The binder covers a surface that is greasy in the middle and acidic around the edge. The target is Probable addiction module antidote protein, a bacterial protein annotated as the antitoxin half of a toxin–antitoxin pair. The structures and binding outcomes described here all come from a structure prediction model; none is measured.

Target sequence: MAKKLHIDDLSDFDPAKLLKDDEDIAAYLTVVLEENDPALLAAALGDIAKAKGMTDIARATGLSREALYRALKPTAKPRFDTISRVCTALGVKLVAEPIHTH
Starting binder sequence: MEELLKKLKKLVKELEEEKKKSKGKRSRLFVAAALAIARKAIVHGADDPEAIKKYMKELAEFLKKNQ

The two are predicted to dock like this:
């Protein structure tokens, strides 16, 4: 393949392809968390929640659908307990690794 | 199998560079998704050559679709 990757032209990307199982979701979130960007994380969780069903995720987290939508907007600063509840509802747990791994 | 793992590791490096360059939210999320697929393929590739082929085919289809 001699062509450069043109990421910005990828209008047909569908995150639902990544949402086939819990391992896919966990791998995706791991990469997103490496960015250390809370707004990007909120956007990623929002996309996953929409693909899995916003109503079902809202129910599992104990949030109204509207509150969940607002918490996961790209401009939001969600509380960590909100992030944790959404991850649990998605079948993902958060773990910490040291920055210096061997 | 070792040849496929080398190609996947090279793809991971290319995707990590694109991750640094991407500015838009959709671009960053797409690169994150592609990188997740590639890294998952490396993990499963140690145990399953058919999984590696499947994931490389999926990534190639993404790249072709957006040429």
């Amino acid at each position: 393949m001699a062509k450069k990757l043109h990421i910005d032209d990828l209008s047909d990307f569908d995150p639902a392809k990544l949402l086939k199982d819990d391992e896919d979701i966990a791998a995706y979130l791991t990469v997103v968390l490496e960015e250390n960007d809370p707004a990007l994380l909120a956007a990623a969780l929002g996309d996953i929640a929409k693909a899995k069903g916003m109503t079902d995720i809202a129910r599992a987290t104990g949030l109204s659908r509207e509150a969940l939508y607002r918490a996961l907007k790209p401009t939001a600063k969600p509380r960590f307990d909100t992030i944790s509840r959404v991850c649990t509802a998605l079948g993902v747990k958060l773990v910490a690794e040291p920055i210096h791994t061997h | 199998m070792e040849e496929l793992l080398k190609k996947l590791k090279k793809l991971v490096k290319e995707l990590e560079e694109e991750k640094k360059k991407s500015k838009g939210k959709r671009s960053r999320l797409f690169v994150a998704a592609a990188l997740a697929i590639a890294r998952k393929a490396i993990v499963h590739g140690a145990d399953d050559p058919e999984a590696i082929k499947k994931y490389m085919k999926e990534l190639a289809e993404f790249l072709k679709k957006n040429q």

On the target, F13, L18, Y28, V31 and L40 supply most of the apolar surface, while D21, E23, D24, E34, E35 and D37 supply the negative charge. The binder is a three-helix minibinder of 67 residues, and its second helix does most of the work. There A32, A33 and A36 lie close to the target's Y28, L29 rests on L40 and A44, and F30 reaches F13. Around them, binder residues R28, R39 and K40 form salt bridges with target acids. Helix 1 adds K19, and helix 3 adds F62. This starting binder is the first working design.

### Mutant 1: positions 19, 44 and 65

The substitutions are K to L at position 19, H to Y at position 44 and K to M at position 65. In the working design K19 lies against the target's V31 and forms salt bridges with E34 and E35, H44 hydrogen-bonds to E23, and K65 has no lasting contact.

With all three together, predicted binding deteriorates versus the working design, which stays unchanged. L19 keeps only an apolar contact with E35, Y44 keeps the hydrogen bond to E23, and M65 grazes D12 and D14. The lost salt bridges are the visible deficit, but the contacts do not show which substitution is responsible.

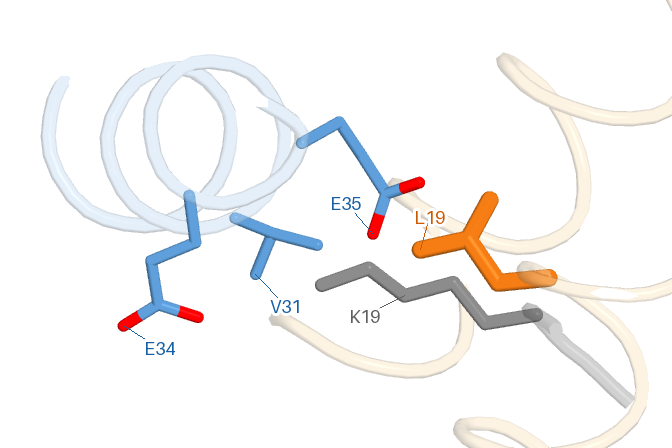
K to L at position 19 on the binder, with the old side chain in gray, the new one in orange and target residues V31, E34 and E35 in blue. Throughout, dashed lines are the polar contacts of just the one model drawn; some don't hold up in repeat predictions, and the text doesn't count them.

### Mutant 2: positions 18 and 67

Here E becomes I at position 18 and Q becomes S at position 67. E18, on helix 1, rests against the target's I7; Q67, at the chain end, touches nothing consistently.

With these substitutions in place, the binder appears to match the working design, which is kept. I18 now leans on L5 instead of I7, F30 also reaches L5, and S67 makes only slight contact with D9. One apolar neighbor replaces another at position 18, which may be why little changes.

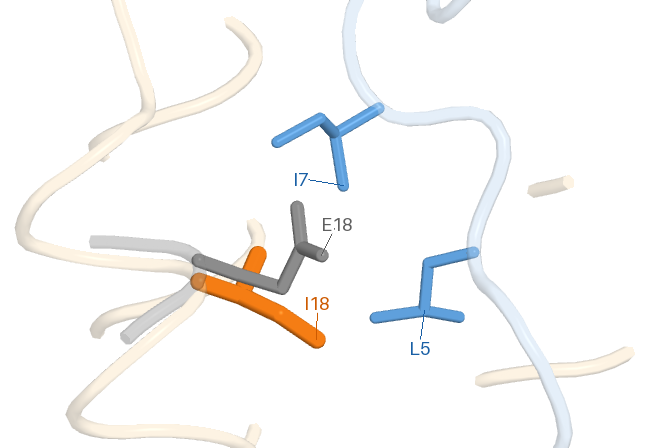
E to I at position 18 on the binder, shown with target residues L5 and I7.

### Mutant 3: positions 18 and 29

This mutant combines E to V at position 18 with L to I at position 29. E18 again starts against I7, while L29 sits in the middle of helix 2 against the target's L40 and A44.

From what the model says, the pair likely diminishes binding, and the working design stands. The model does not settle on a reliable placement, so no new contacts can be read. Since I at position 18 is tolerated in the previous mutant, suspicion leans toward position 29, where isoleucine has leucine's size but a different shape. The pair does not isolate it.

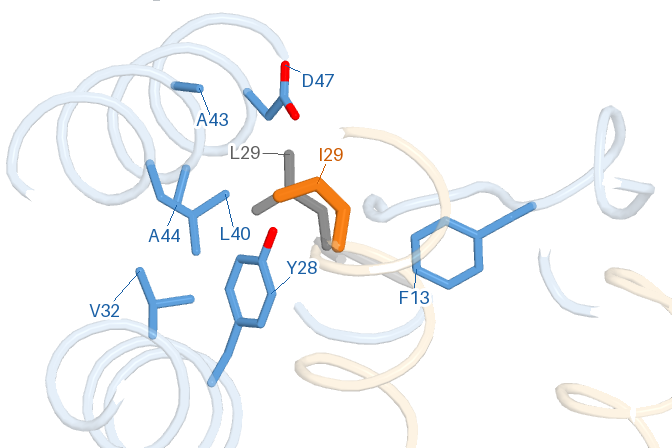
L to I at position 29, laid onto the earlier design's pose, with target residues F13, Y28, V32, L40, A43, A44 and D47.

### Mutant 4: positions 18 and 62

The substitutions are E to Q at position 18 and F to Y at position 62. E18 touches I7, and F62, on helix 3, lies against the target's F13.

Predicted binding holds steady versus the working design, which is not replaced. Q18 only brushes I7, Y62 stays against F13, and the binder's R26 gains a salt bridge with D47. Tyrosine keeps the aromatic ring, which probably explains why the contact with F13 survives.

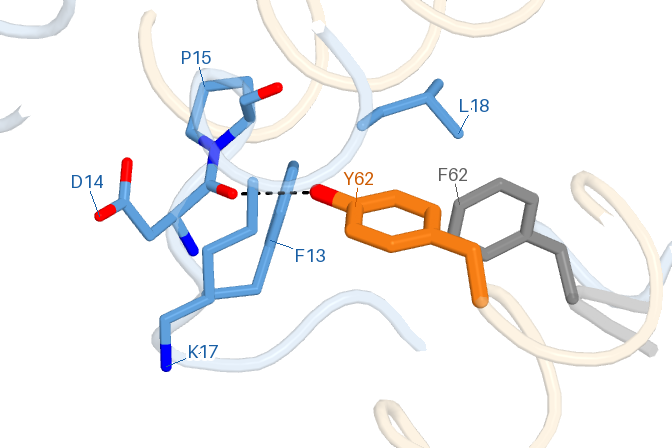
F to Y at position 62 on the binder, with target residues F13, D14, P15, K17 and L18.

### Mutant 5: positions 19, 44 and 65

The same three positions as in the first mutant change again: K to L at position 19, H to N at position 44 and K to R at position 65. The old residues are the salt-bridging K19, the hydrogen-bonding H44 and the unengaged K65.

With this trio in place, the binder is predicted to match the working design, which remains as it was. L19 again touches only E35, N44 has a slight contact with E23, R65 finds no partner, and K40 loses its contact with E23. Losing the K19 salt bridges therefore need not be costly, perhaps because an apolar side chain still finds some contact there.

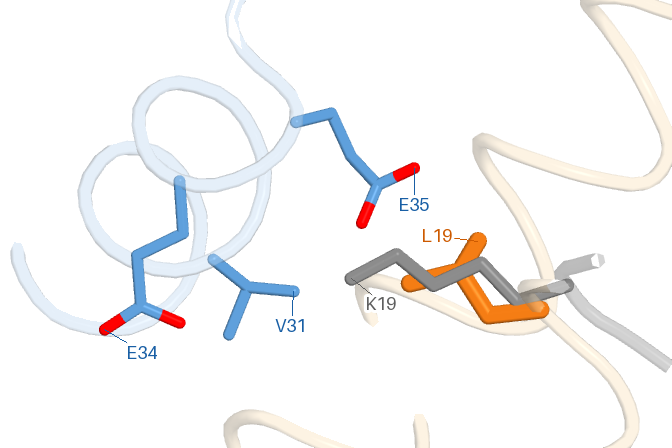
K to L at position 19 on the binder, with target residues V31, E34 and E35.

### Mutant 6: positions 18 and 40

E becomes A at position 18, and K becomes M at position 40. E18 touches I7; K40, on helix 2, forms salt bridges with the target's D21 and D24 and lies along E23.

From what the model says, the pair likely has no effect on binding, and the working design is retained. The binder moves somewhat on the target. A18 touches nothing, M40 lies against E23 and A27, and two contacts disappear: I37 with L18 and N66 with L10. Apolar contact with A27 may offset the charge pairs lost at position 40.

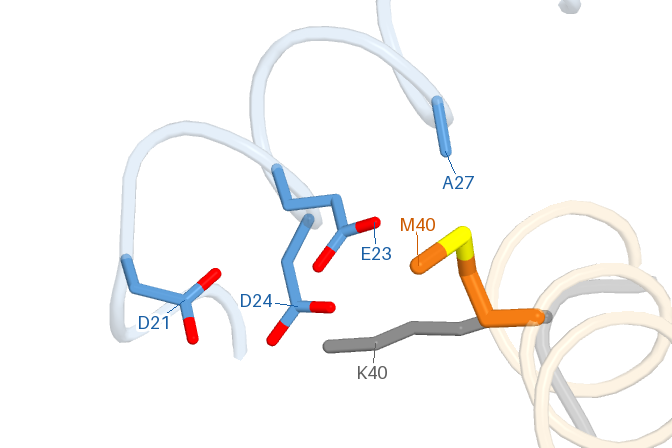
K to M at position 40 on the binder, with target residues D21, E23, D24 and A27.

### Mutant 7: positions 39 and 66

This mutant carries R to H at position 39 and N to Q at position 66. R39, on helix 2, forms a salt bridge with the target's E34, and N66, in the final loop, touches L10.

Predicted binding deteriorates sharply versus the working design, which stays in place. No trustworthy interface emerges, so the new contacts are unknown. Histidine is shorter than arginine and mostly uncharged at neutral pH, so a weakened pairing with E34 is a plausible cause, though N66 changes too.

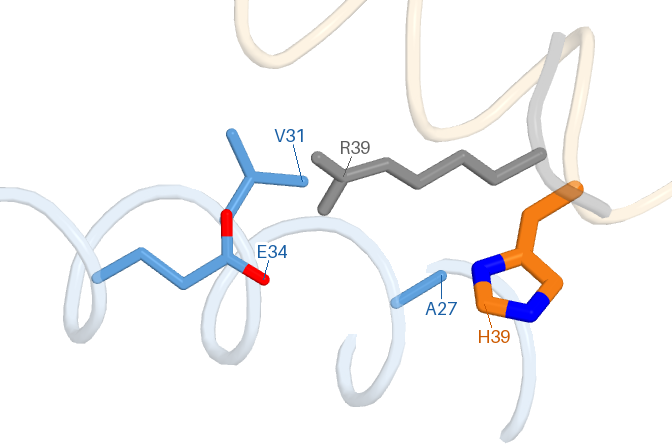
R to H at position 39, laid onto the earlier design's pose, with target residues A27, V31 and E34.

### Mutant 8: positions 44 and 65

The substitutions are H to K at position 44 and K to R at position 65. H44 hydrogen-bonds to the target's E23, and K65 has no steady partner.

With both in place, the binder appears to match the working design, which carries on unchanged. K44 forms a salt bridge with E23, R26 gains one with D47, and R65 comes near the target's K17, another positive charge. The new attractions and this repulsion may roughly cancel.

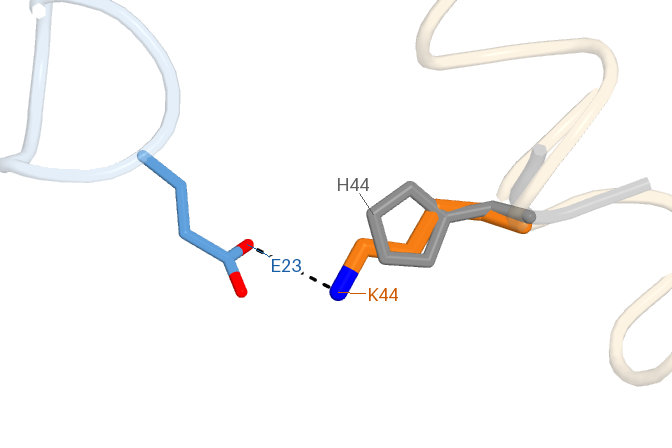
H to K at position 44 on the binder, with target residue E23.

### Mutant 9: positions 40, 62 and 65

Three substitutions come together: K to Q at position 40, F to L at position 62 and K to M at position 65. K40 forms salt bridges with D21 and D24, F62 rests on F13, and K65 is unengaged.

From what the model says, the trio likely enhances binding, and this mutant becomes the new working design. Q40 hydrogen-bonds to E23 and touches A27. L62 reaches F13, P15 and L18, and M65 also meets F13. Elsewhere K54 forms salt bridges with D21 and D24, and Y55 hydrogen-bonds to D24, while I37 leaves L18. The broader apolar contact around F13, with K54 taking over the acids, may account for the gain, but no single substitution can claim it.

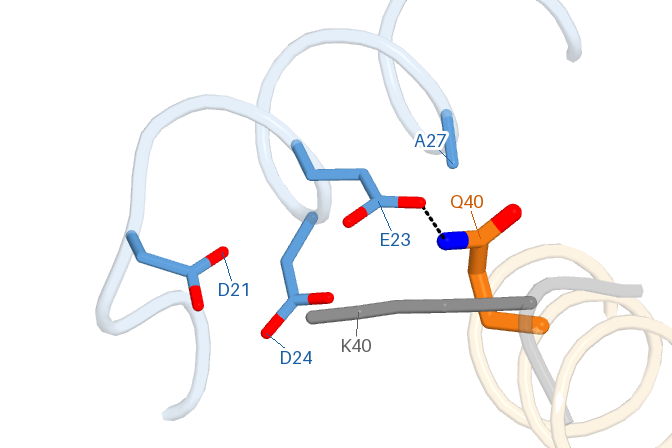
K to Q at position 40 on the binder, with target residues D21, E23, D24 and A27.

### Mutant 10: positions 26 and 62

R becomes F at position 26, and L becomes S at position 62. The side chain of R26 hydrogen-bonds to the backbone of the target's S11, and L62 touches F13, P15 and L18.

Predicted binding deteriorates by a wide margin versus the working design, which is kept. F26 touches nothing steadily, and S62 retains only F13. I37 regains L18, but Q40 loses its hydrogen bond to E23 and K54 its salt bridge with D24. Phenylalanine's side chain cannot make arginine's hydrogen bond, and small, polar serine offers little apolar surface; either change could contribute.

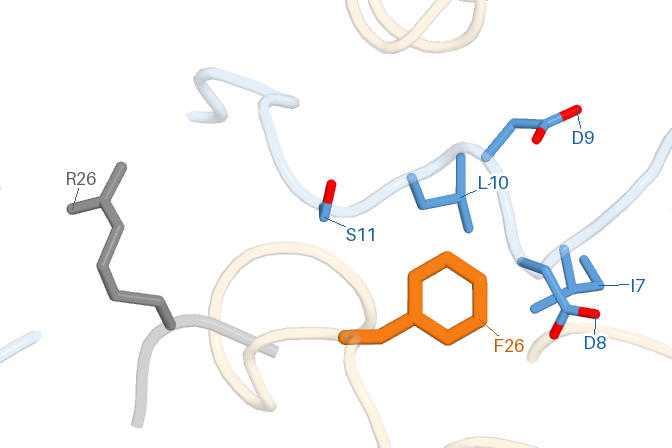
R to F at position 26, with the old binder laid onto the new pose, and target residues I7, D8, D9, L10 and S11.

### Mutant 11: positions 32, 33 and 35

Three neighboring helix 2 residues change: A to I at position 32, A to L at position 33 and L to E at position 35. A32 touches the target's Y28 and V31, A33 touches P15 and Y28, and L35 rests on V31.

With the trio in place, the binder is predicted to match the working design, which does not change. I32 adds V32 and the target's E35 to its contacts, and L33 meets F13, L18, L19 and Y28. The binder's new E35 still touches V31 but sits near the target's E34. R39 gains V31 and E58 gains L18, while K19 loses its salt bridge with E34. Added apolar contact may be offset by placing acid beside acid.

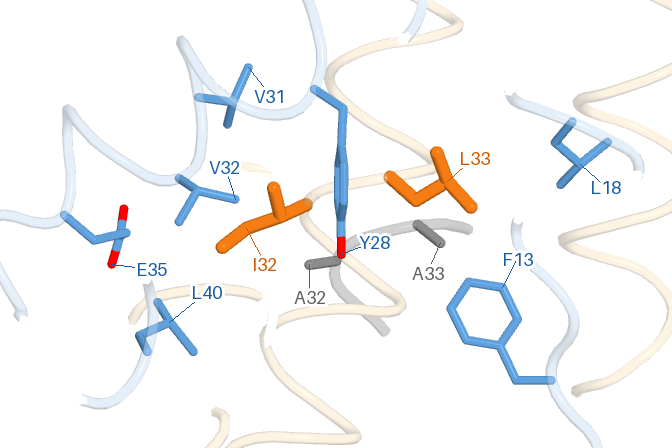
A to I at position 32 and A to L at position 33 on the binder, with target residues F13, L18, Y28, V31, V32, E35 and L40.

### Mutant 12: positions 11 and 62

The substitutions are L to F at position 11 and L to R at position 62. L11, on helix 1, has no steady target contact, while L62 touches F13, P15 and L18.

From what the model says, the pair likely diminishes binding severely, and the working design holds its place. The binder adopts a different pose. F11 still touches nothing, while R62 forms salt bridges with E34 and E35 and its side chain hydrogen-bonds to the backbone of V31. A charged side chain suits the apolar patch around F13 poorly, which may outweigh these new polar contacts.

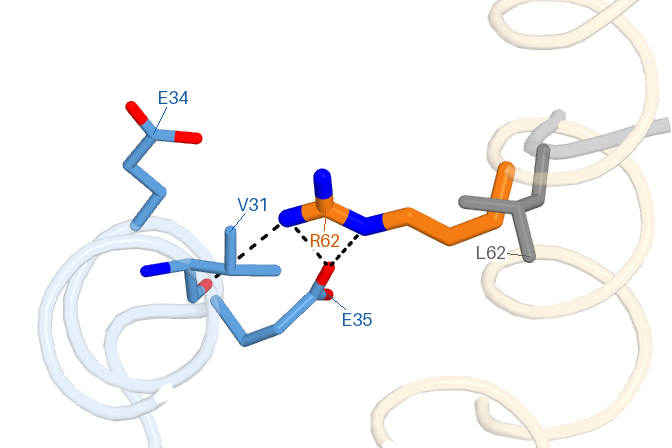
L to R at position 62, with the old binder laid onto the new pose, and target residues V31, E34 and E35.

### Mutant 13: positions 19 and 28

K becomes T at position 19, and R becomes E at position 28. K19 forms salt bridges with E34 and E35; R28, on helix 2, does so with E35 and D37 and also rests on L40.

Predicted binding deteriorates versus the working design, which again stays. The pose differs, with T19 against L18 and E28 against E23. Reversing the charge at position 28 on an acidic surface is a likely contributor, though position 19 changes as well.

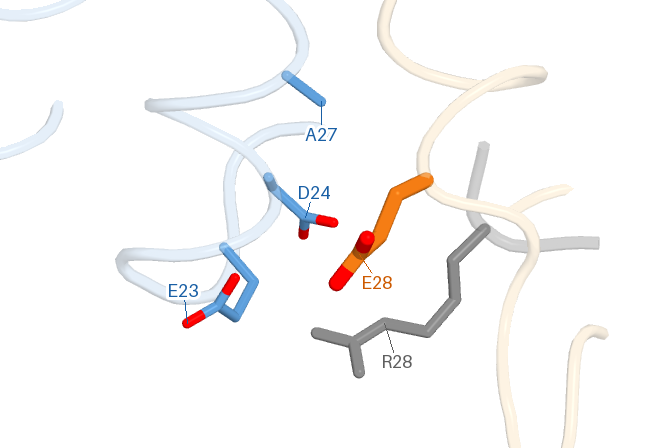
R to E at position 28, with the old binder laid onto the new pose, and target residues E23, D24 and A27.

### Mutant 14: positions 12 and 25

This mutant has V to E at position 12 and K to I at position 25. V12, on helix 1, makes no steady contact, and K25, at the start of helix 2, lies against the target's P74.

With both in place, the binder appears to outbind the working design and takes over that role. E12 remains free of the target, while I25 lightly touches L40, A43 and P74. An apolar side chain suits these apolar neighbors better than a charged one, a possible reason for the gain, although E12 may matter in ways the contacts do not show.

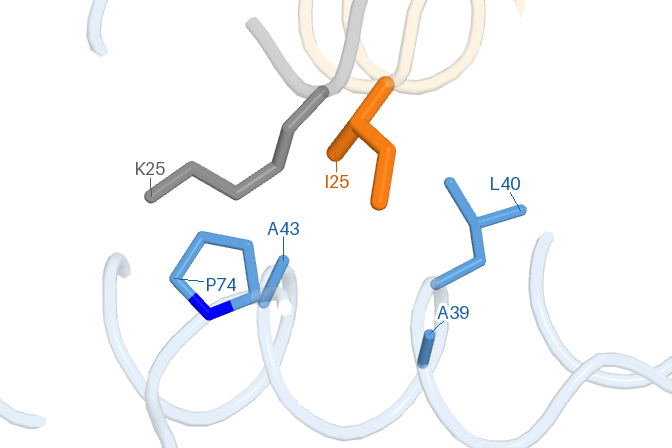
K to I at position 25 on the binder, with target residues A39, L40, A43 and P74.

### Mutant 15: positions 1 and 19

M becomes S at position 1, and K becomes L at position 19. M1 has no steady target contact; K19 forms salt bridges with E34 and E35.

From what the model says, the pair likely enhances binding, and this mutant becomes the working design. S1 touches nothing, and L19 keeps only its contact with E35. The contacts do not explain the gain: salt bridges vanish and nothing visible replaces them.

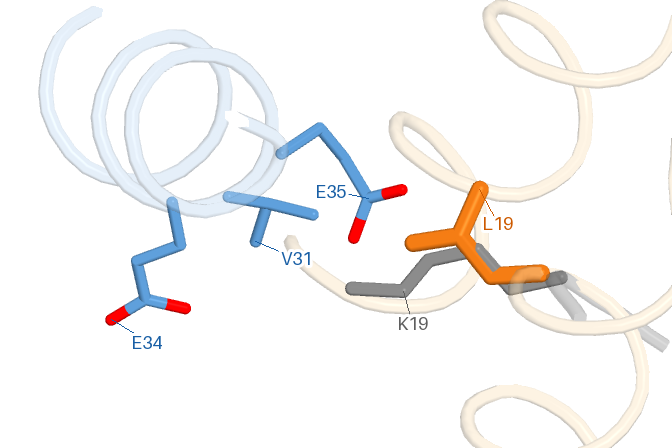
K to L at position 19 on the binder, with target residues V31, E34 and E35.

### Mutant 16: positions 33 and 64

The substitutions are A to H at position 33 and K to A at position 64. A33 touches P15 and Y28, and K64, on helix 3, touches nothing steadily.

Predicted binding holds steady versus the working design, which is not replaced. H33 reaches F13, P15, L18, L19 and Y28, A64 stays free, and A32 loses Y28. The larger side chain gains neighbors but perhaps at its own neighbor's expense.

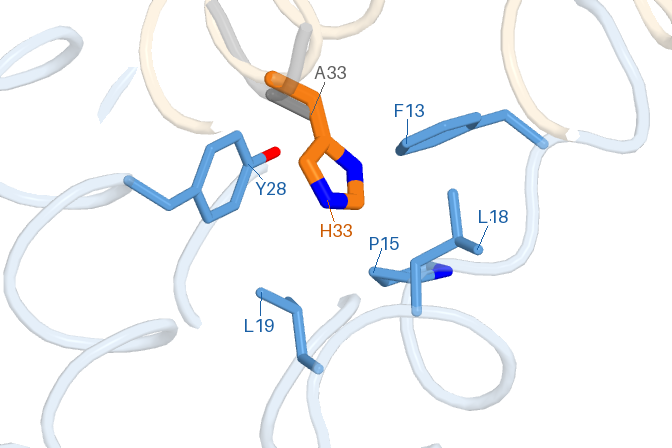
A to H at position 33 on the binder, with target residues F13, P15, L18, L19 and Y28.

### The best design and what the target wants

The best design is the mutant with S1 and L19, which also carries E12, I25, Q40, L62 and M65 from earlier steps. Its predicted binding is far better than the starting binder's, and its modelled interface is confident.

Final binder sequence: SEELLKKLKKLEKELEEELKKSKGIRSRLFVAAALAIARQAIVHGADDPEAIKKYMKELAELLKMNQ

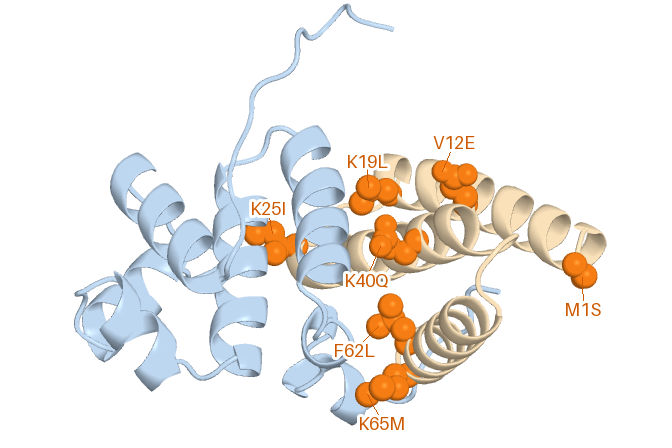
The whole final complex, with the target in pale blue, the binder in pale orange and the side chains that differ from the start as orange spheres.

The predictions favor a binder whose second helix lies over Y28, V31 and L40 of the target. Small residues at positions 32, 33 and 36 fit there; larger ones at 32 and 33 are tolerated but show no gain. Leucine at position 29 is best left alone, since the one mutant that changes it is predicted to be worse.

Around this core, the target's acids favor positive charge at positions 28 and 39. The mutants with glutamate at 28 and histidine at 39 both fare worse, although each carries a second substitution. Position 54 is a good place for a lysine facing D21 and D24, and position 40 can then be an uncharged glutamine. Position 44 is forgiving: asparagine and lysine both appear in mutants that hold steady.

Position 62 wants an apolar or aromatic side chain against F13. Phenylalanine, tyrosine and leucine all serve, while serine and arginine appear only in mutants with large predicted losses. Isoleucine at position 25 and methionine at position 65 belong to the best design, but neither is tested alone, and methionine at 65 also occurs in a weaker mutant. Position 19 stays open, because leucine there accompanies a loss, a tie and a gain. What to avoid is clearer: acid facing the target's acids, and polar or charged groups against its apolar patch.